The antibody covered a largely helical surface on an ArsR-type helix-turn-helix protein from unclassified Flavobacteriales, where nonpolar side chains lay among positively charged lysines and arginines.

Target sequence: MINKDNRITQTASLLKAIGHPIRVDIILCLSQNRNMTVTELCNTLDVPQPILSLHLGVLRKLNVLAVKKSGKRSIYSVLDISVKQIINIIYHTRISN

Starting antibody Fv: VH: QVQLVQSGAEVKKPGSSVKVSCKASGGTFSNLAISWVRQAPGQGLEWMGGIIAGYGYTNYAQKFQGRVTITADESTSTAYMELSSLRSEDTAVYYCARIPYPDADDPDDYYFAMDIWGQGTTVTVSS VL: QSALTQPASVSASPGQSITISCTGTSSDIGAYDFVSWYQQHPGKAPKLLIFDVSKRPSGVSHRFSGSKSGNTASLTISGLQAEDEADYYCASLDVSDTWVFGTGTKVTVL

Structure prediction before any mutation:
Amino acid sequence: MINKDNRITQTASLLKAIGHPIRVDIILCLSQNRNMTVTELCNTLDVPQPILSLHLGVLRKLNVLAVKKSGKRSIYSVLDISVKQIINIIYHTRISN
Amino acid sequence: QVQLVQSGAEVKKPGSSVKVSCKASGGTFSNLAISWVRQAPGQGLEWMGGIIAGYGYTNYAQKFQGRVTITADESTSTAYMELSSLRSEDTAVYYCARIPYPDADDPDDYYFAMDIWGQGTTVTVSS
Amino acid sequence: QSALTQPASVSASPGQSITISCTGTSSDIGAYDFVSWYQQHPGKAPKLLIFDVSKRPSGVSHRFSGSKSGNTASLTISGLQAEDEADYYCASLDVSDTWVFGTGTKVTVL
């Protein structure tokens, strides 16, 4: 019974939530550049700040990203190592070229 | 400080379209996220879709995909919701509402909620 | 996209406390801490009471509090007053990036 194992539905929900192109791009970027500010992410990904902040907010509330305040700046990093590994494996090995 | 003022009531025939406006005042429009929510008589609230105004970034509820178009005009600080192929069950009060976005350097104050609402626009669809 | 489930009505006497439940799934309430609550008086637009599960906007009475456990969020109104008689809706973002509202609860002050 699929609905009897709540971990299956939670896993499916997490994968669906992170599957947005901008969210995948954020996770890949933070995998290569461990700690970045919102401004650095906007410039690197060429995404307007209000749109980027929406996706960062979603990933933070999913506990995929962590945020740390340093003065007035918010610094983002990957919190969920399993998500980081899955995205990097798919992007760098399975989706070659 | 921000206020949302909507266009007036409309009566429409089945099969036609309606375009409701939502004018923002008292704040900066370019970073506003505007959602559209409707409420049929005696019924609950139903989210239709939204836009990030200065960037044309839209998202729609699946139920309305293909029938709803949400746009914004930054020069007039006005968002629009157009619903096509109207049916009697589209009779409702249509609200616009703001989702506030934070400054780039303070994203921790970002709301994921509709904090300011327009007064509502009654649309009646009848033959 | 099923609406979040709320009781249709709740009633209590002035000064009592009530709790309104809002039950969703692992794809909405269970996925995020995005639950918000809205109060709507007859003929009026909704007003935000609670955001991010438990936070109150400026100007909202401390009598309103929110919480969440698993797939269920709760709004508590303590010290019930006549002006609290209204409809109450929960809302959440879901994993398909759409908002879903609860079915609504009519609160009656006896």
């Amino acid at each position: 019974m699929i609905n009897k194992d709540n971990r299956i539905t939670q896993t499916a929900s997490l994968l669906k939530a992170i599957g947005h192109p901008i969210r995948v791009d954020i996770i890949l970027c933070l995998s290569q550049n461990r700690n970045m500010t919102v401004t650095e992410l906007c410039n690197t990904l060429d995404v307007p700040q209000p749109i980027l902040s929406l996706h960062l907010g979603v990933l933070r509330k999913l506990n995929v990203l962590a945020v740390k305040k340093s003065g007035k700046r918010s610094i983002y990093s990957v919190l969920d190592i399993s998500v980081k590994q899955i995205i990097n494996i798919i992007y760098h090995t399975r989706i070659s070229n | 400080q921000v206020q949302l003022v909507q266009s007036g009531a409309e009566v429409k025939k089945p099969g036609s379209s309606v375009k409701v406006s939502c004018k923002a005042s008292g704040g900066t429009f370019s970073n506003l996220a505007i959602s559209w929510v409707r409420q049929a008589p005696g019924q609950g609230l139903e989210w239709m879709g939204g836009i990030i105004a200065g960037y044309g970034y839209t998202n729609y509820a699946q139920k309305f995909q293909g029938r709803v178009t949400i746009t914004a005009d930054e020069s007039t600080s006005t968002a629009y919701m157009e619903l096509s192929s109207l049916r009697s069950e589209d009779t409702a009060v249509y609200y616009c509402a703001r989702i506030p976005y934070p400054d780039a350097d303070d994203p921790d104050d970002y709301y994921f909620a509709m904090d300011i609402w327009g007064q509502g626009t009654t649309v009646t669809v009848s033959s | 996209q099923s609406a979040l489930t709320q009781p249709a009505s709740v009633s209590a006497s002035p000064g009592q406390s009530i709790t309104i439940s809002c039950t969703g799934t692992s794809s909405d309430i269970g996925a995020y801490d995005f639950v918000s609550w809205y109060q709507q008086h007859p003929g009026k637009a909704p007003k935000l009471l609670i955001f991010d599960v438990s936070k109150r906007p400026s100007g909202v009475s401390h009598r309103f509090s929110g919480s969440k456990s698993g797939n269920t969020a709760s709004l508590t109104i303590s010290g019930l007053q006549a002006e609290d008689e209204a409809d109450y809706y929960c809302a959440s973002l879901d994993v398909s990036d759409t908002w879903v509202f609860g079915t609504g609860t009519k609160v009656t002050v006896l």

Antibody residues are marked HC for the heavy chain or LC for the light chain, and unmarked residues belong to the target. Numbering is sequential along each chain. All structures and effects on binding came from computation, with nothing measured at the bench. Each design was built on and compared with the reference, the best design up to that point.

## Design 1: LC Val95Ala

LC Val95Ala was predicted to weaken binding greatly. The valine, in CDR-L3, had rested against the target's Ser13, Lys16 and Ala17, whereas alanine reached only Ser13. Losing two methyl groups probably left this stretch of helix poorly covered.

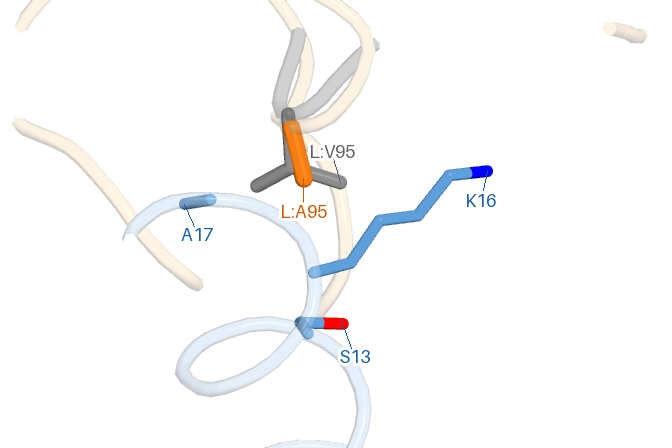
LC Val95Ala, with the old side chain in gray, the new one in orange, and target residues Ser13, Lys16 and Ala17 in blue. Here and below, any dashes link polar atoms that lie close in one sampled model; only those that persist from model to model count as bonds in the text.

## Design 2: HC Tyr110Trp

HC Tyr110Trp ranked about level with the reference and was not kept. The tyrosine, in CDR-H3, had no steady contact, while the larger tryptophan lay against Leu54 and Gly57. Nearby loop residues gained contacts with Ser53, Arg60 and Ser74, and HC Phe112 lost Gly57. The contacts did not explain why these gains brought no benefit.

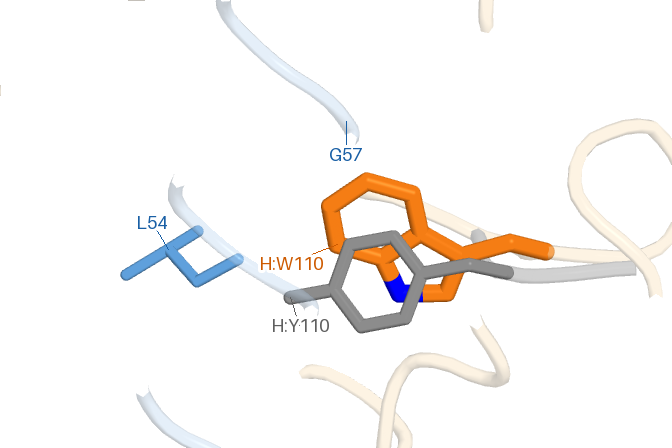
HC Tyr110Trp beside target residues Leu54 and Gly57.

## Design 3: LC Val95Tyr

LC Val95Tyr made a far poorer predicted binder. Valine had fitted against Ser13, Lys16 and Ala17, but the tyrosine variant could not be placed reliably, so its contacts were uncertain. Together with the alanine result, this suggested a snug site suited to a side chain of about valine's size.

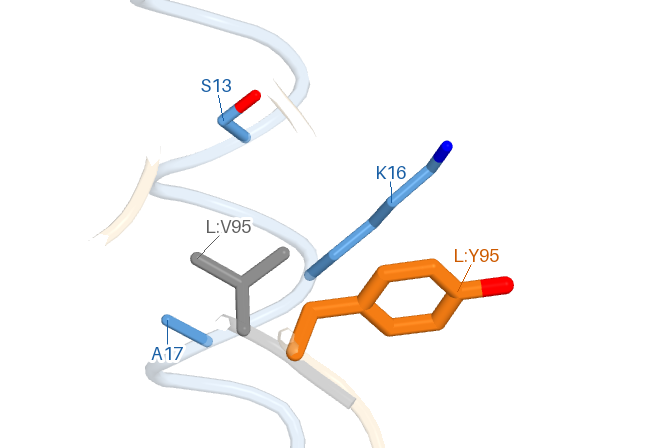
LC Val95Tyr with target residues Ser13, Lys16 and Ala17.

## Design 4: LC Tyr32Val

With LC Tyr32Val, predicted binding was weaker. The CDR-L1 tyrosine had covered Val58 and Leu62, while valine merely grazed Lys61. LC Ser27 also lost its hydrogen bond to Ser13, and new contacts elsewhere with Gly57 and Arg23 did not compensate. Although nonpolar, valine was probably too short to replace the ring.

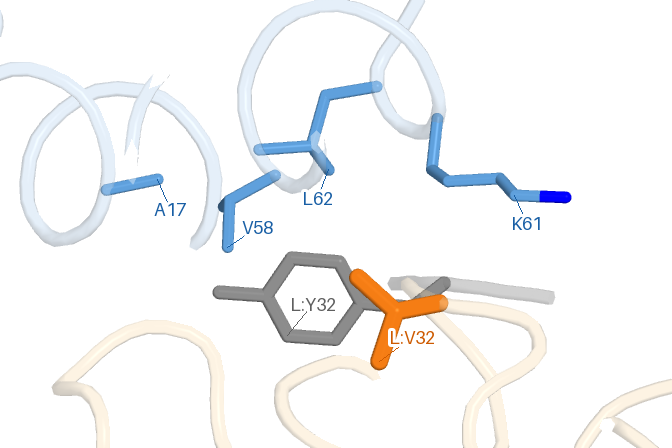
LC Tyr32Val near target residues Ala17, Val58, Lys61 and Leu62.

## Design 5: HC Asp103Ser

HC Asp103Ser left predicted binding essentially unchanged, and the reference stayed. Both side chains only brushed Gln49 from CDR-H3, suggesting that the negative charge contributed little. HC Tyr101 lost its contact with Pro50 at no evident cost.

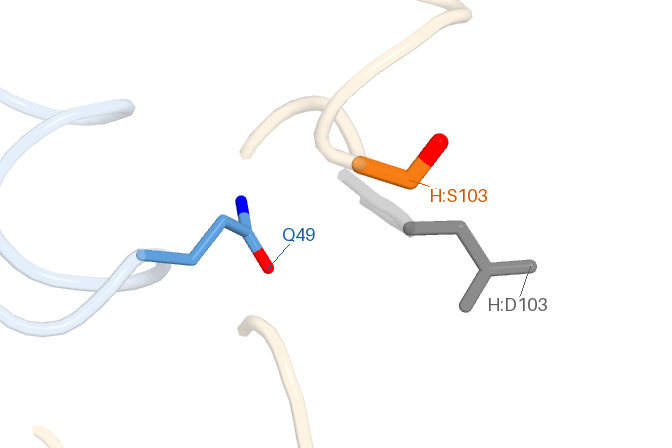
HC Asp103Ser and target residue Gln49.

## Design 6: HC Asp103Glu

HC Asp103Glu performed much like the reference in silico and was set aside. Glutamate kept the charge on a longer side chain, but even the faint contact with Gln49 lapsed. The position appeared to be peripheral.

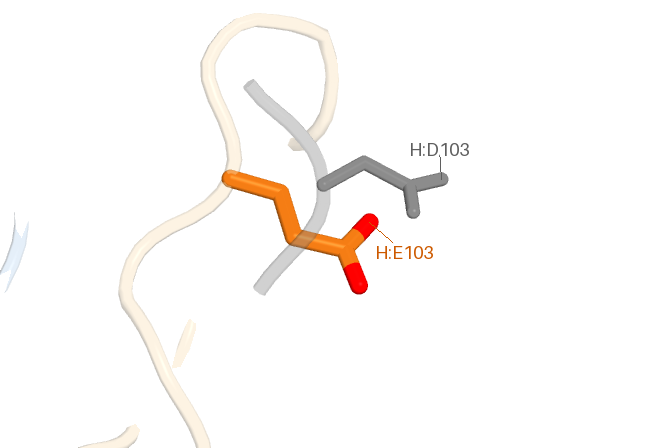
HC Asp103Glu, with no target residue close enough to be drawn.

## Design 7: HC Tyr101Leu

HC Tyr101Leu ranked higher and became the reference. Tyrosine had leaned on Pro50, which leucine hardly reached, and contacts elsewhere with Ile51 and Gly57 were lost. Farther along CDR-H3, however, HC Pro102 met Leu54, HC Ala104 met Ser53, and HC Asp105 hydrogen-bonded to the backbone of Ser74. The smaller side chain may have helped indirectly, by letting the loop settle against the target.

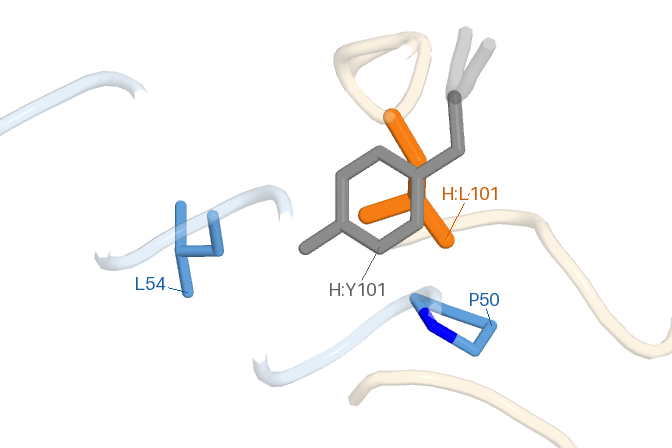
HC Tyr101Leu beside target residues Pro50 and Leu54.

## Design 8: HC Asn31Ser, LC Ser27Thr and LC Tyr32Asn

Combining HC Asn31Ser, LC Ser27Thr and LC Tyr32Asn gave a poorer predicted binder. In CDR-H1, HC Ser31 lost the asparagine's slight contact with Pro50. In CDR-L1, LC Thr27 lacked the serine's hydrogen bond to Ser13, and LC Asn32 gave up the ring's packing against Ala17, Val58 and Leu62. A small polar residue seemed ill suited to that nonpolar patch, though no single mutation could be blamed.

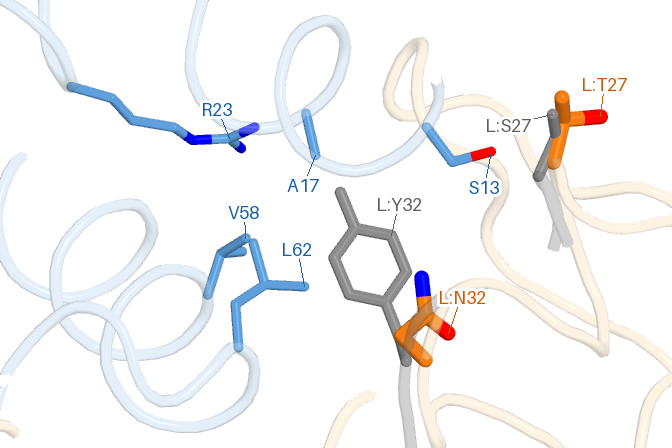
LC Tyr32Asn and LC Ser27Thr with target residues Ser13, Ala17, Arg23, Val58 and Leu62.

## Design 9: HC Tyr55Ser

HC Tyr55Ser ranked far lower than the reference. The CDR-H2 tyrosine had spanned Pro48, Pro50 and Ile51, of which serine retained only Ile51. Nearby, HC Tyr57 lost its hydrogen bond to His55. Aromatic rings sit well against prolines, and losing that broad contact probably accounted for much of the drop.

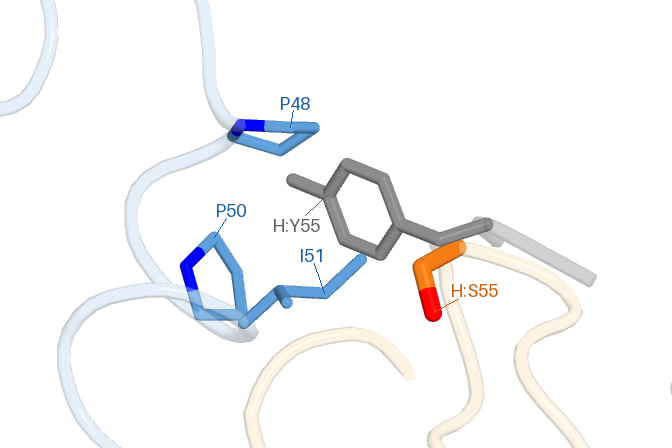
HC Tyr55Ser with target residues Pro48, Pro50 and Ile51.

## Design 10: LC Tyr32Trp

LC Tyr32Trp made no appreciable difference to predicted binding and was not carried forward. Tryptophan covered Ala17, Val58 and Leu62 just as tyrosine had. Either ring seemed sufficient for this patch, with no reward for extra bulk.

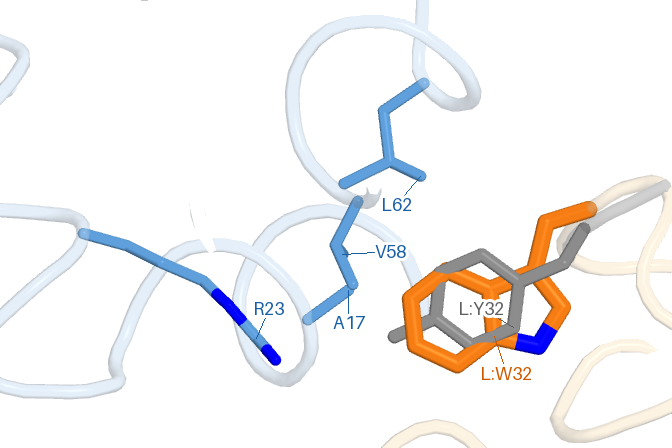
LC Tyr32Trp near target residues Ala17, Arg23, Val58 and Leu62.

## Design 11: HC Tyr110Trp

HC Tyr110Trp, now alongside HC Leu101, outperformed the reference in silico and replaced it. Tyrosine had lain against Gly57 alone, while tryptophan extended to Leu54 and Lys61. Glycine leaves room on a helix surface, which a broad ring could plausibly fill. Other HC residues gained packing with Ile51, Ser53 and Leu54, although HC Asp105 lost Val38. The same mutation had been neutral in design 2, so its value apparently depended on HC Leu101, perhaps through the loop's position.

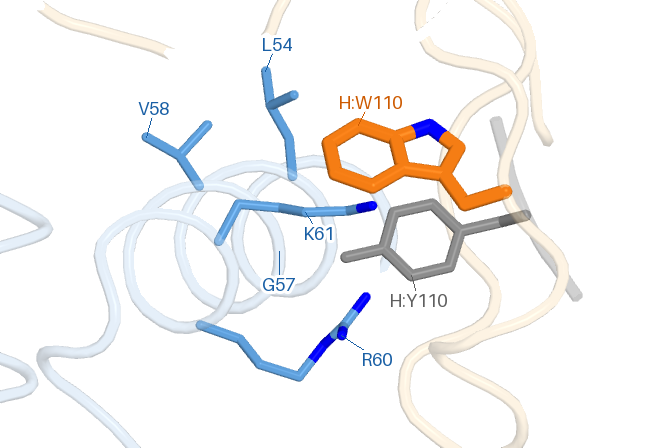
HC Tyr110Trp with target residues Leu54, Gly57, Val58, Arg60 and Lys61.

## Design 12: HC Pro102Thr, HC Ala104Glu and HC Asp106Thr

Together, HC Pro102Thr, HC Ala104Glu and HC Asp106Thr were predicted to weaken binding. The proline had pressed against Ser53 and Leu54, the alanine had nestled among Val38, Ser53 and Tyr76, and the aspartate had formed a salt bridge with Lys69. Their replacements made only glancing contacts, and neighboring residues loosened their hold on Arg60, Val67 and Ser74. Lost rigidity, crowding by glutamate or the missing charge pair could each have unsettled CDR-H3.

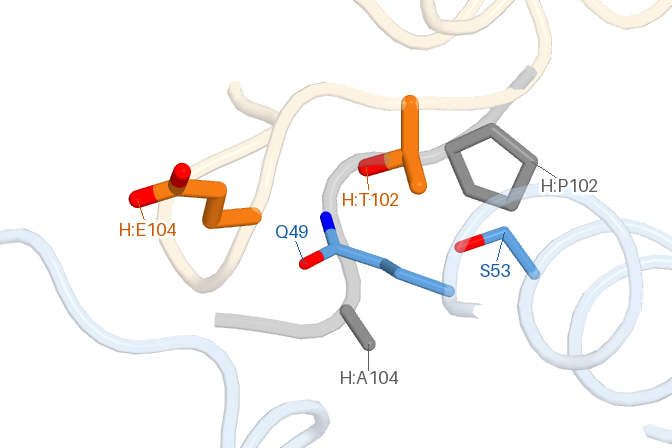
HC Ala104Glu and HC Pro102Thr near target residues Gln49 and Ser53, with the old binder laid onto the new pose.

## Design 13: HC Gly56Ser, HC Ile99Leu and LC Ala31Leu

Predicted binding was stronger with HC Gly56Ser, HC Ile99Leu and LC Ala31Leu, and all three entered the reference. Neither HC position made steady target contact before or after. In CDR-L1, leucine packed against Ser13 and Leu62, which alanine had only skimmed. HC Asp105 regained Val38, while HC Leu101 lost Pro50 and Leu54, and LC Tyr32 lost Ala17. The longer nonpolar reach of LC Leu31 was a plausible explanation, but it was never tested alone.

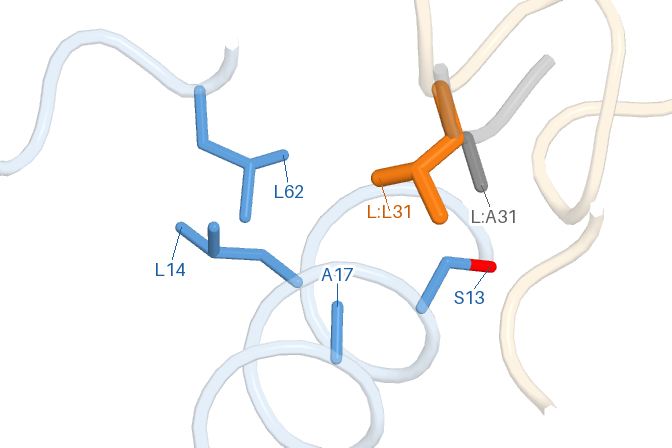
LC Ala31Leu with target residues Ser13, Leu14, Ala17 and Leu62.

## Design 14: HC Asp106Tyr

HC Asp106Tyr ranked about the same as the reference and was not adopted. By now the aspartate only grazed Lys69 and Ser74, without its earlier salt bridge. Tyrosine brushed those residues and Lys72, while HC Asp105 lost Val38. A loosely engaged position presumably had little to lose.

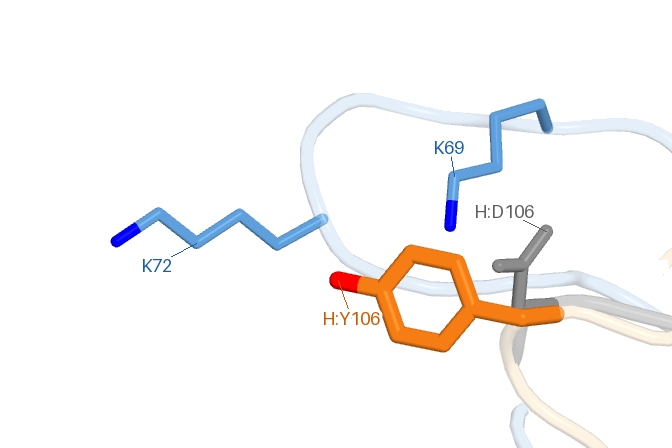
HC Asp106Tyr beside target residues Lys69 and Lys72.

## Design 15: HC Asp105Ser

HC Asp105Ser underperformed in silico. Aspartate had rested on Val38, hydrogen-bonded through its backbone to Lys69 and Ser74, and used its side chain to bond to the Ser74 backbone. Serine only skimmed Lys69, Lys72 and Ser74. HC Ala104 also lost Ser53 and Tyr76, and a restored salt bridge between HC Asp106 and Lys69 did not make up the difference. The carboxylate probably anchored this part of the loop.

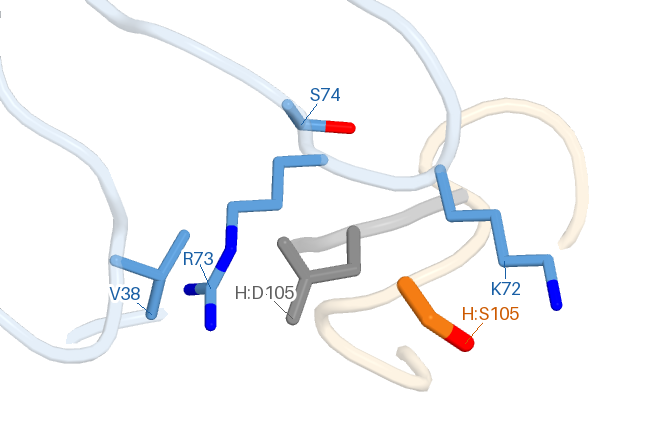
HC Asp105Ser with target residues Val38, Lys72, Arg73 and Ser74.

## What the target wanted

Design 13 was the best overall and ranked far higher than the starting antibody. It carried HC Gly56Ser, HC Ile99Leu, HC Tyr101Leu, HC Tyr110Trp and LC Ala31Leu, and its interface was predicted with confidence.

Final sequence: VH: QVQLVQSGAEVKKPGSSVKVSCKASGGTFSNLAISWVRQAPGQGLEWMGGIIAGYSYTNYAQKFQGRVTITADESTSTAYMELSSLRSEDTAVYYCARLPLPDADDPDDWYFAMDIWGQGTTVTVSS VL: QSALTQPASVSASPGQSITISCTGTSSDIGLYDFVSWYQQHPGKAPKLLIFDVSKRPSGVSHRFSGSKSGNTASLTISGLQAEDEADYYCASLDVSDTWVFGTGTKVTVL

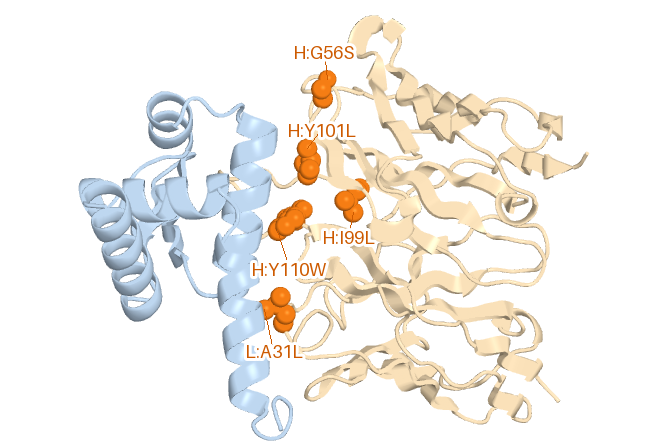
The final complex, with the target in pale blue, the antibody in pale orange, and side chains that differ from the start as orange spheres.

The predictions favored aromatic rings over the target's nonpolar patches: HC Tyr55 across Pro48, Pro50 and Ile51, and tyrosine or tryptophan at LC position 32 over Val58 and Leu62. Against Ser13, Lys16 and Ala17, they preferred the compact, branched LC Val95. LC Leu31 added packing nearby, though its own contribution remained unresolved.

In CDR-H3, they favored HC Leu101 paired with HC Trp110 over Leu54 and Gly57, and HC Asp105 bonded to the Ser74 backbone. The rigid HC Pro102 and small HC Ala104 looked worth keeping, on the evidence of a combined change. Acidic residues met the target's positive charges, with HC Asp108 at Arg60, LC Asp52 at Lys61 and LC Asp97 at Arg23, but none of these was mutated.

HC positions 103 and 106 tolerated the single substitutions tried. The changes to avoid, according to the predictions, were trading the rings at HC position 55 or LC position 32 for small side chains, making LC Val95 smaller or much bulkier, and removing the carboxylate of HC Asp105.